A nanobody against an orphan protein from Photobacterium

Our target is an orphan protein from Photobacterium, and the chain we use may be just one domain of it.

The target's sequence is: MDKQQAIYQIMSFGPERDSAFSIYLNAEPSADNAPFIVTKPLLIKVLNKYLTHEIDDDDLEQWANLINFRDDIDGDAIEDWLYALGNQEMMGNNGNKKANIERMLALLNHQ

Our binder, a nanobody, starts as: EVQLVESGGGVVQPGGSLRLSCVASRIDLSDSVMAWYRQTPGNQRDWLATITVNKKPLYADSVKGRFTVSRDNAKNTVYLQMNSLRPEDTALYYCRDTDYQYWGQGTLVTVSS

Predicted complex (target, then binder):
């Protein structure tokens, strides 16, 4: 597993996620300078895993924090969606987080 | 199954230009991020350029100003325009998909006088 495949396992909550952290965090800074781009399909995959209870609220917070704190993970393509996730209660609450995420998925899939 | 096929490699003199193509099948490039890498014998693959869904190009410092990545979503194709080629650009050139699961077979570029 190379560095980019490791980041993909981490960011997709893939089956090799635990071993991928060791590879990613121990990678030499100059080994692969490619930015990892967080895409709308990846966001859709993560939100579906949340709705099926494969990941929880803490996992989703960690996921967003990786995008915000890691220079080699680029979230520009989904920044409006990240903002909406962080401000669900402030952006017009529909009663619970699940319903808001289902609405986000409907909009993402419509595009 | 996803397939990536590179083409456009060949032999060129220093200072010359080539345009590489990467044609994808069974993946919609309009939702994808695509990247170009190159590899010389005995070395790891080096990242060169990335083109995002919104057509934002990103470049490694070693090729910035000489190489241009672009996409044509109607043809499901990503391009790498290589200008001012140097002998050290001699390598096997690969494209790579959004999920980092698939590589093309590579296309060989040889820069020699």

The site on the target is mostly loop, including Asp2, the stretch from Asp32 to Thr39, and Asp74, Asp76 and Ala77. Helices contribute Gln4, Gln5, Tyr8 and Pro41. We number residues sequentially along each chain, without an antibody numbering scheme.

At the start, the binder's Val33 and Thr52 rest on the target's Ile37, while its framework residues Tyr37 and Trp47 cover the target from Asp32 to Pro35. Its Lys56 and Arg96 form salt bridges, and its Asp99 and Tyr100 lie against the target around Gln5 and Tyr8.

Nothing here is measured in a lab: the structures are computed, and every effect is judged by how the predicted interface scores. We compare each mutant with the parent sequence, meaning the best design up to that point.

1. We begin with serine in place of Asp31, serine in place of Thr50 and tyrosine in place of Arg96. In the parent, Asp31 grazes the target's Pro41, Thr50 grazes its Ile37, and Arg96 makes a salt bridge with its Asp2. The mutant is inferior by the score, and the prediction cannot place it reliably. The missing charge pair is a natural suspect, but these replacements cannot be judged separately.

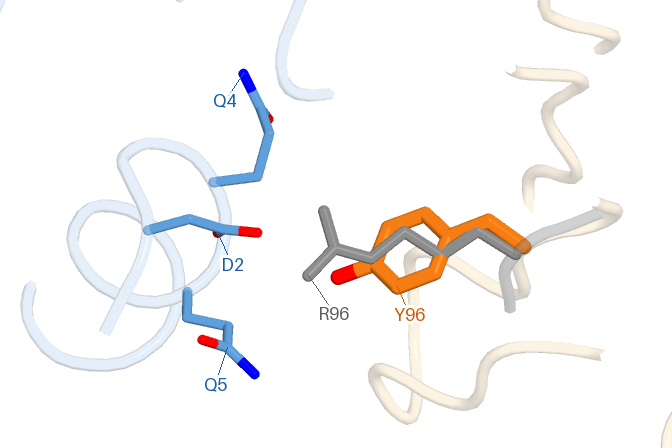
Tyrosine in place of Arg96, laid onto the parent's pose near the target's Asp2, Gln4 and Gln5, with the old side chain gray, the new one orange and target residues blue. Each close-up shows one of several predicted models, with close polar atoms joined by dashes; a bond that most other predictions lack is treated as absent in the text.

2. Now take serine in place of Arg96 alone, again at the partner of the target's Asp2. This comes out behind in the prediction, with no dependable pose. Serine is short and neutral, so we can infer that the arginine's reach, its charge or both help hold the binder in position.

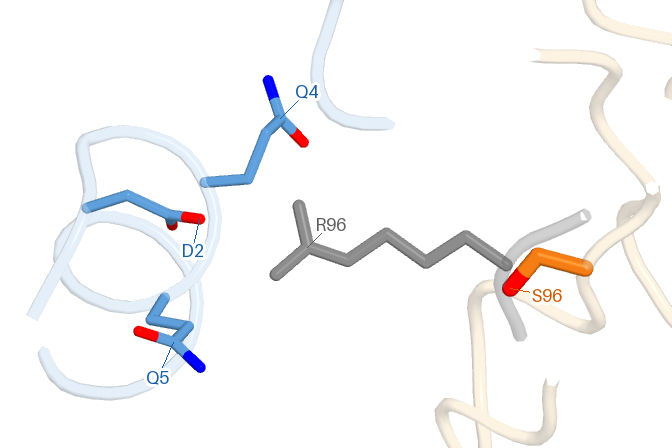
Serine in place of Arg96, with the target's Asp2, Gln4 and Gln5.

3. Next is serine in place of Thr98, a CDR3 residue that only brushes the target's Thr39. By the score it is inferior, and its placement is uncertain. Only a methyl group has gone, and so faint a contact does not explain the result.

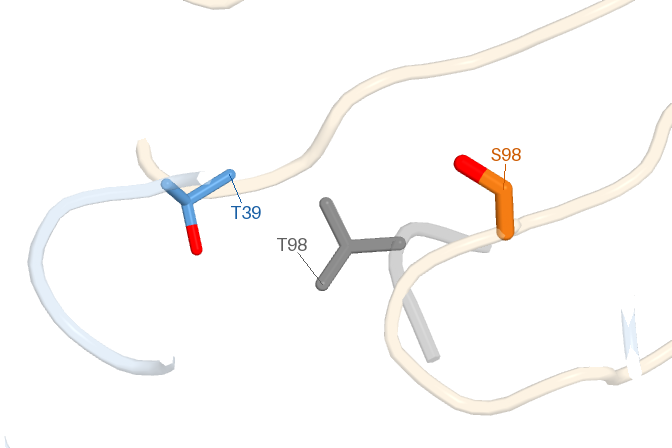
Serine in place of Thr98, beside the target's Thr39.

4. In CDR2 we put phenylalanine in place of Leu58, which lightly touches the target's Pro35 and Ile37. The mutant comes out ahead in the prediction and becomes the parent sequence. The ring sits firmly on both residues, probably because its broad face covers this nonpolar patch more fully than leucine does. The binder's Trp47 and Ala60 also meet the target's Asp32, and its Asp61 adds a backbone hydrogen bond there.

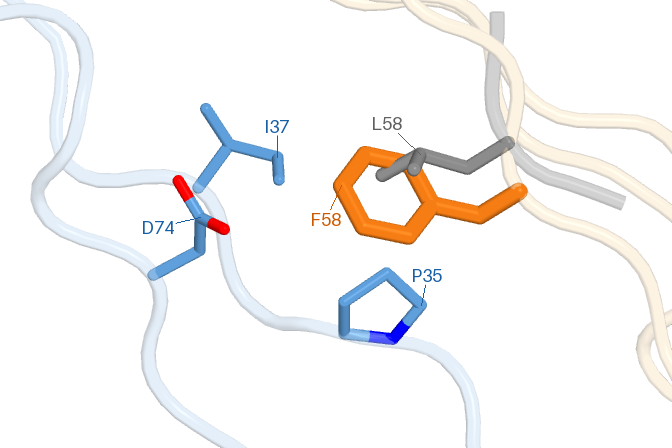
Phenylalanine in place of Leu58, with the target's Pro35, Ile37 and Asp74.

5. Consider glutamine in place of Thr98, which has no consistent target contact in this parent. It is far superior by the score, and we carry it forward. Gln98 lies against the target's Phe36 and Ile37 and hydrogen bonds to the backbone of Ile37. Loops often leave backbone groups exposed, and glutamine appears to have the length and polar tip to reach one. Meanwhile, the binder's Tyr37 takes over the target's Asp32 from Trp47, Ala60 and Asp61, with packing and a hydrogen bond.

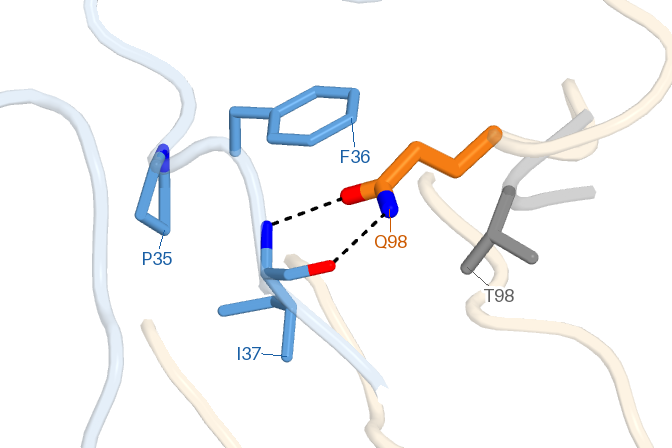
Glutamine in place of Thr98, with the target's Pro35, Phe36 and Ile37.

6. Here we have leucine in place of Thr52, a CDR2 residue resting on the target's Ile37. The prediction puts this mutant far behind. Leucine still lies against Ile37, so the contacts alone give no explanation. Its extra bulk may fit poorly, or the threonine's hydroxyl may be missed.

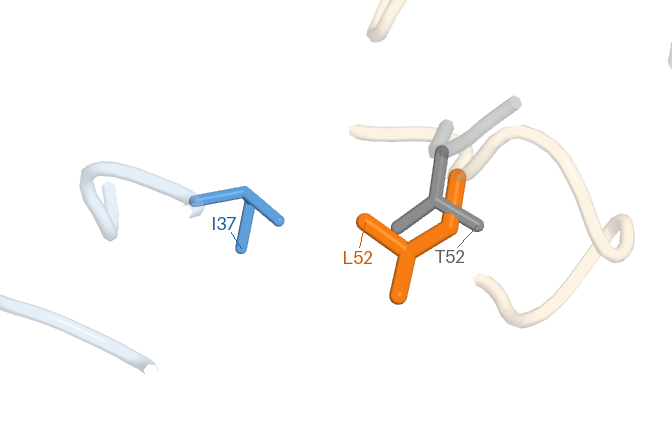
Leucine in place of Thr52, beside the target's Ile37.

7. At that same contact with the target's Ile37, we try histidine in place of Thr52. It is much inferior by the score, although the contact survives. Histidine is polar and leucine is not, but both are larger than threonine and lack its hydroxyl, which suggests that size or that group matters here.

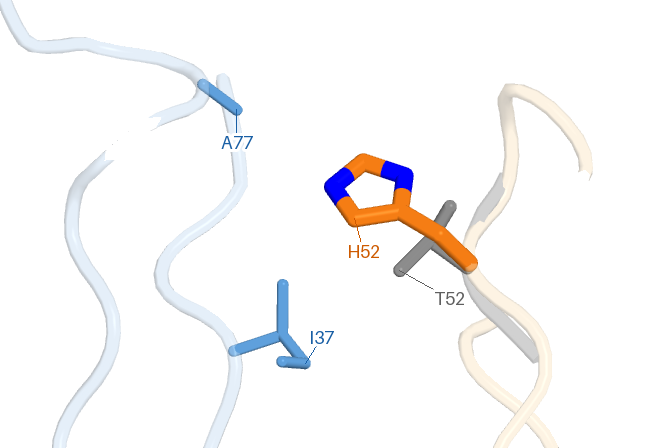
Histidine in place of Thr52, with the target's Ile37 and Ala77.

8. This mutant combines asparagine in place of Thr50, tryptophan in place of Phe58 and lysine in place of Arg96. Thr50 skims the target's Ala34, Pro35 and Ile37, Phe58 covers its Pro35, Ile37 and Asp74, and Arg96 pairs with its Asp2. The combination comes out far behind, and no trustworthy pose emerges. Keeping a positive charge at position 96 is not enough to save it, though any of the replacements could be responsible.

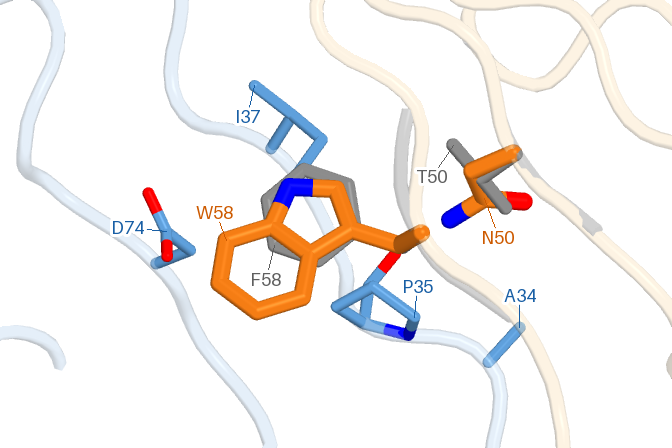
Tryptophan in place of Phe58 and asparagine in place of Thr50, laid onto the parent's pose near the target's Ala34, Pro35, Ile37 and Asp74.

9. We turn to glycine in place of Lys56, the salt bridge partner of the target's Asp76. By the score, this is far inferior. Glycine makes no lasting contact, and although the binder's Lys55 now leans on Asp76, its Phe58 loses the target's Ile37. The lost charge pair probably matters, and glycine may also loosen CDR2.

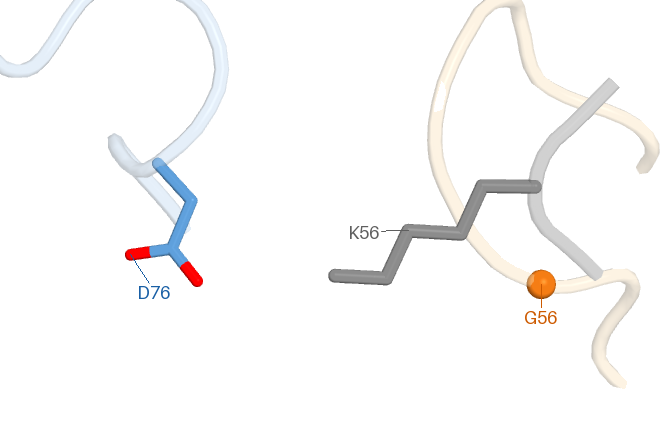
Glycine in place of Lys56, with the target's Asp76.

10. Now comes serine in place of Thr52, back on the target's Ile37. The mutant is about level with the parent sequence, which we keep. Serine only grazes Ile37, so close packing from this position seems dispensable as long as the side chain stays small and keeps a hydroxyl.

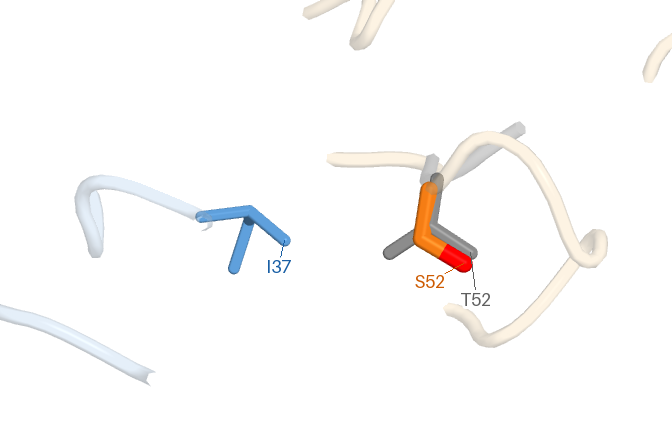
Serine in place of Thr52, beside the target's Ile37.

11. With asparagine in place of Arg96, we again change the residue paired with the target's Asp2. This one comes out behind in the prediction. Asn96 finds no regular partner, and the target's Asp32 passes from the binder's Tyr37 back to Trp47, Ala60 and Asp61. A shorter, neutral polar group apparently cannot stand in for the salt bridge.

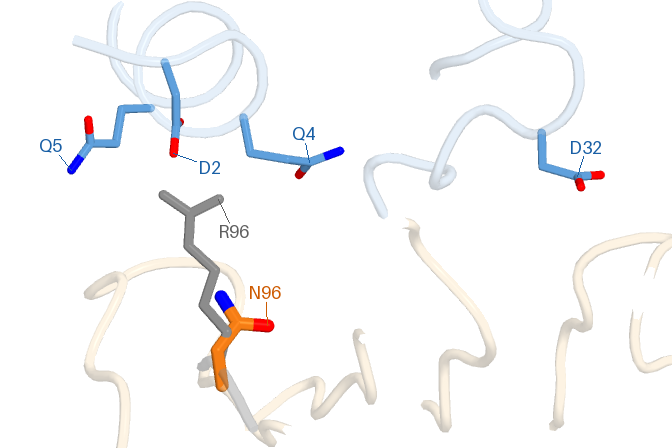
Asparagine in place of Arg96, with the target's Asp2, Gln4, Gln5 and Asp32.

12. Suppose we put methionine in place of each of Phe58, Gln98 and Asp99. Phe58 covers the target's Pro35, Ile37 and Asp74, Gln98 holds its Phe36 and Ile37, and Asp99 just reaches its Tyr8. The result is inferior by the score. Met58 keeps Pro35 and Ile37, Met98 joins the binder's Arg96 against the target's Gln4, and Met99 meets its Thr39 and Pro41. The new packing may not repay the lost hydrogen bond to Ile37, but we cannot single out a cause.

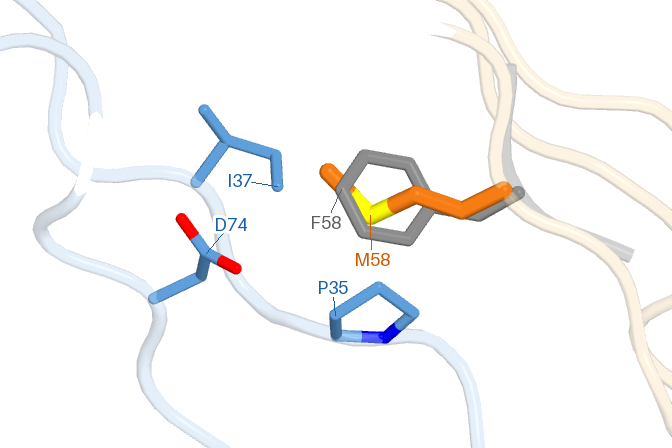
Methionine in place of Phe58, with the target's Pro35, Ile37 and Asp74.

13. Take leucine in place of Arg96, a nonpolar side chain at the salt bridge to the target's Asp2. The mutant falls far behind in the prediction. Leu96 merely brushes the target's Gln5, and the pose shifts. The binder's Tyr37 leaves the target's Asp32 to hydrogen bond with Asp2, Trp47 loses Pro35, and Phe58 picks up Ala34. This fits the idea that the arginine anchors the binder's orientation.

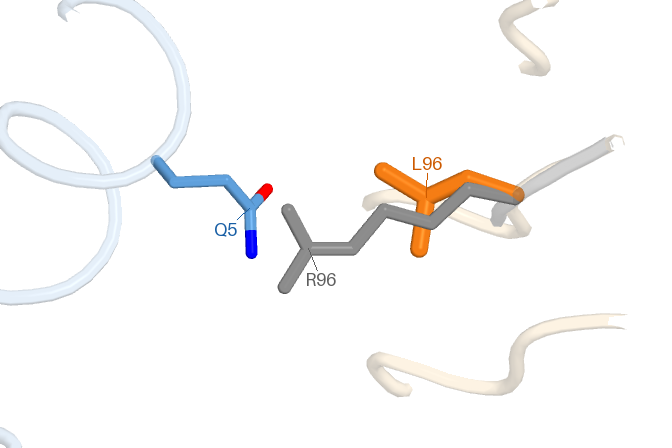
Leucine in place of Arg96 near the target's Gln5, with the parent laid onto the mutant's pose.

14. Our next replacement is asparagine in place of Thr52, against the target's Ile37. The score ranks it inferior. Asparagine touches Ile37 only lightly, but so did serine, at no evident cost. The likelier explanation is a preference for a compact, hydroxyl-bearing side chain, with polarity alone not sufficient.

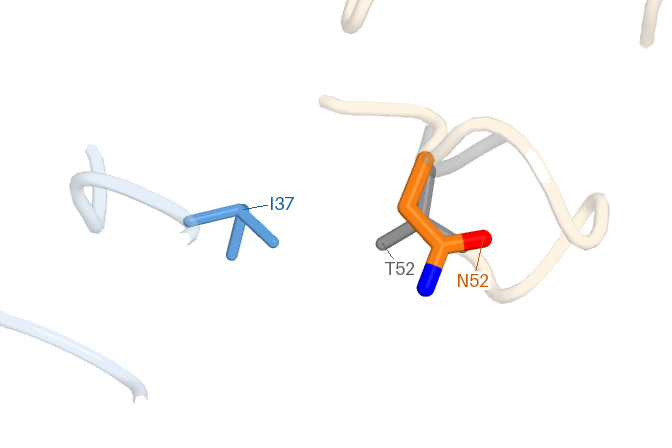
Asparagine in place of Thr52, beside the target's Ile37.

15. One position along, we put leucine in place of Val53, which has no stable contact with the target. It comes out ahead in the prediction, giving us a new parent sequence. Leu53 lies against the target's Thr39 and Pro41, and the binder's Asp99 settles onto Tyr8. The extra carbon probably lets leucine reach nonpolar surface that valine falls short of.

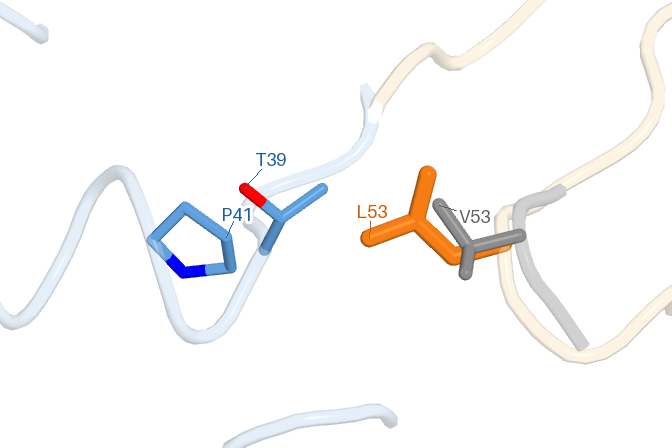
Leucine in place of Val53, with the target's Thr39 and Pro41.

16. This mutant has phenylalanine in place of the binder's Ser32, glutamate in place of Asn54 and leucine in place of Gln101. Neither Ser32 nor Asn54 regularly touches the target, while Gln101 rests on its Gln5 and hydrogen bonds to that residue's backbone. The mutant is superior by the score, and all three replacements go forward. Phe32 stays clear of the target, Glu54 grazes its Ala77, and Leu101 gives up the hydrogen bond but lies against both Gln4 and Gln5. That broader packing may help, although the credit belongs to the set.

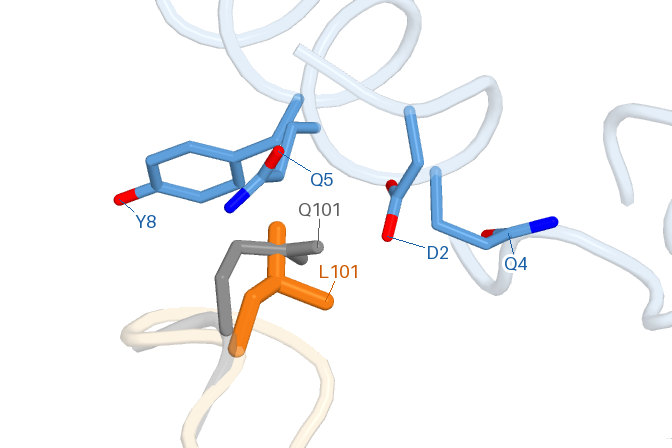
Leucine in place of Gln101, with the target's Asp2, Gln4, Gln5 and Tyr8.

17. Now we combine isoleucine in place of Val33, aspartate in place of Glu54 and phenylalanine in place of Lys56. Val33 sits on the target's Ile37, Glu54 skims its Ala77, and Lys56 pairs with its Asp76. The prediction leaves this mutant far behind, without a reliable pose. Losing the salt bridge would fit what we saw with glycine, but crowding at Ile37 or the shorter acid could also contribute.

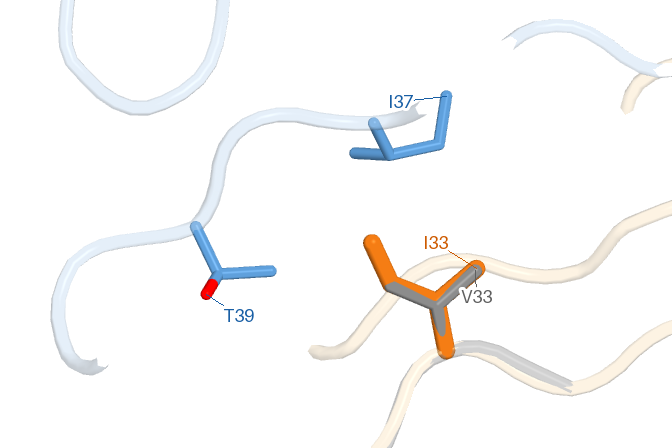
Isoleucine in place of Val33, laid onto the parent's pose near the target's Ile37 and Thr39.

18. Consider leucine in place of Gln98, which lies on the target's Phe36 and Ile37 and hydrogen bonds to the latter's backbone. This is inferior by the score. Leucine loses those contacts and only brushes the target's Tyr8. Although the neighbors are nonpolar, the position seems to need a long side chain that can hydrogen bond, which threonine, serine, methionine and leucine all fail to supply.

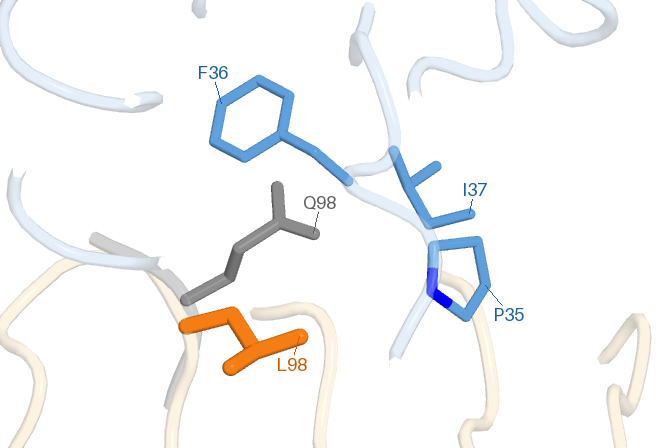
Leucine in place of Gln98, with the target's Pro35, Phe36 and Ile37.

19. We try asparagine in place of Asp99, which rests against the target's Tyr8. The prediction shows essentially no change, and the parent sequence stays. Asparagine has nearly the same shape and keeps the contact, so the negative charge appears unimportant here.

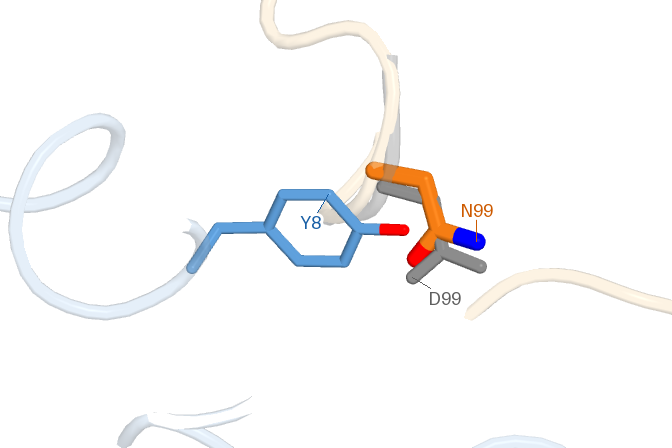
Asparagine in place of Asp99, beside the target's Tyr8.

The best design overall is mutant 16, which carries Phe32, Leu53, Glu54, Phe58, Gln98 and Leu101. It comes out far ahead of the starting nanobody, and its interface is predicted with confidence, though whether it really binds is unknown.

Its sequence is: EVQLVESGGGVVQPGGSLRLSCVASRIDLSDFVMAWYRQTPGNQRDWLATITLEKKPFYADSVKGRFTVSRDNAKNTVYLQMNSLRPEDTALYYCRDQDYLYWGQGTLVTVSS

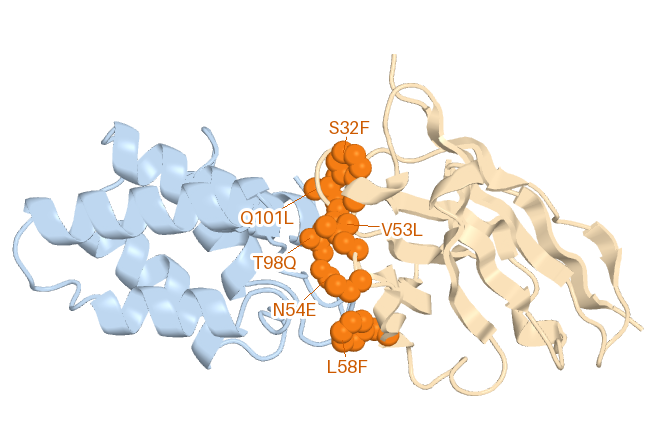
The final complex, with the target pale blue, the binder pale orange and the side chains that differ from the start as orange spheres.

So what does this target want? The predictions favor a binder that surrounds the target's Ile37, using Val33, a small hydroxyl-bearing residue at position 52, and a phenylalanine at 58 that also covers Pro35. The largest gain comes from glutamine at 98, which reaches the backbone of Ile37. On either side, the predictions favor long, positive side chains, Arg96 for the target's Asp2 and Lys56 for its Asp76.

They also favor leucine at 53 to reach the target's Thr39 and Pro41. Leu101 covers its Gln4 and Gln5, though that replacement is supported only as part of a set, and either aspartate or asparagine serves at 99 against its Tyr8. The framework's Tyr37 and Trp47, never varied here, cover the target from Asp32 to Pro35.

What the predictions tell us to avoid is giving up either salt bridge, putting anything larger than threonine at 52, or using a short or nonpolar side chain at 98.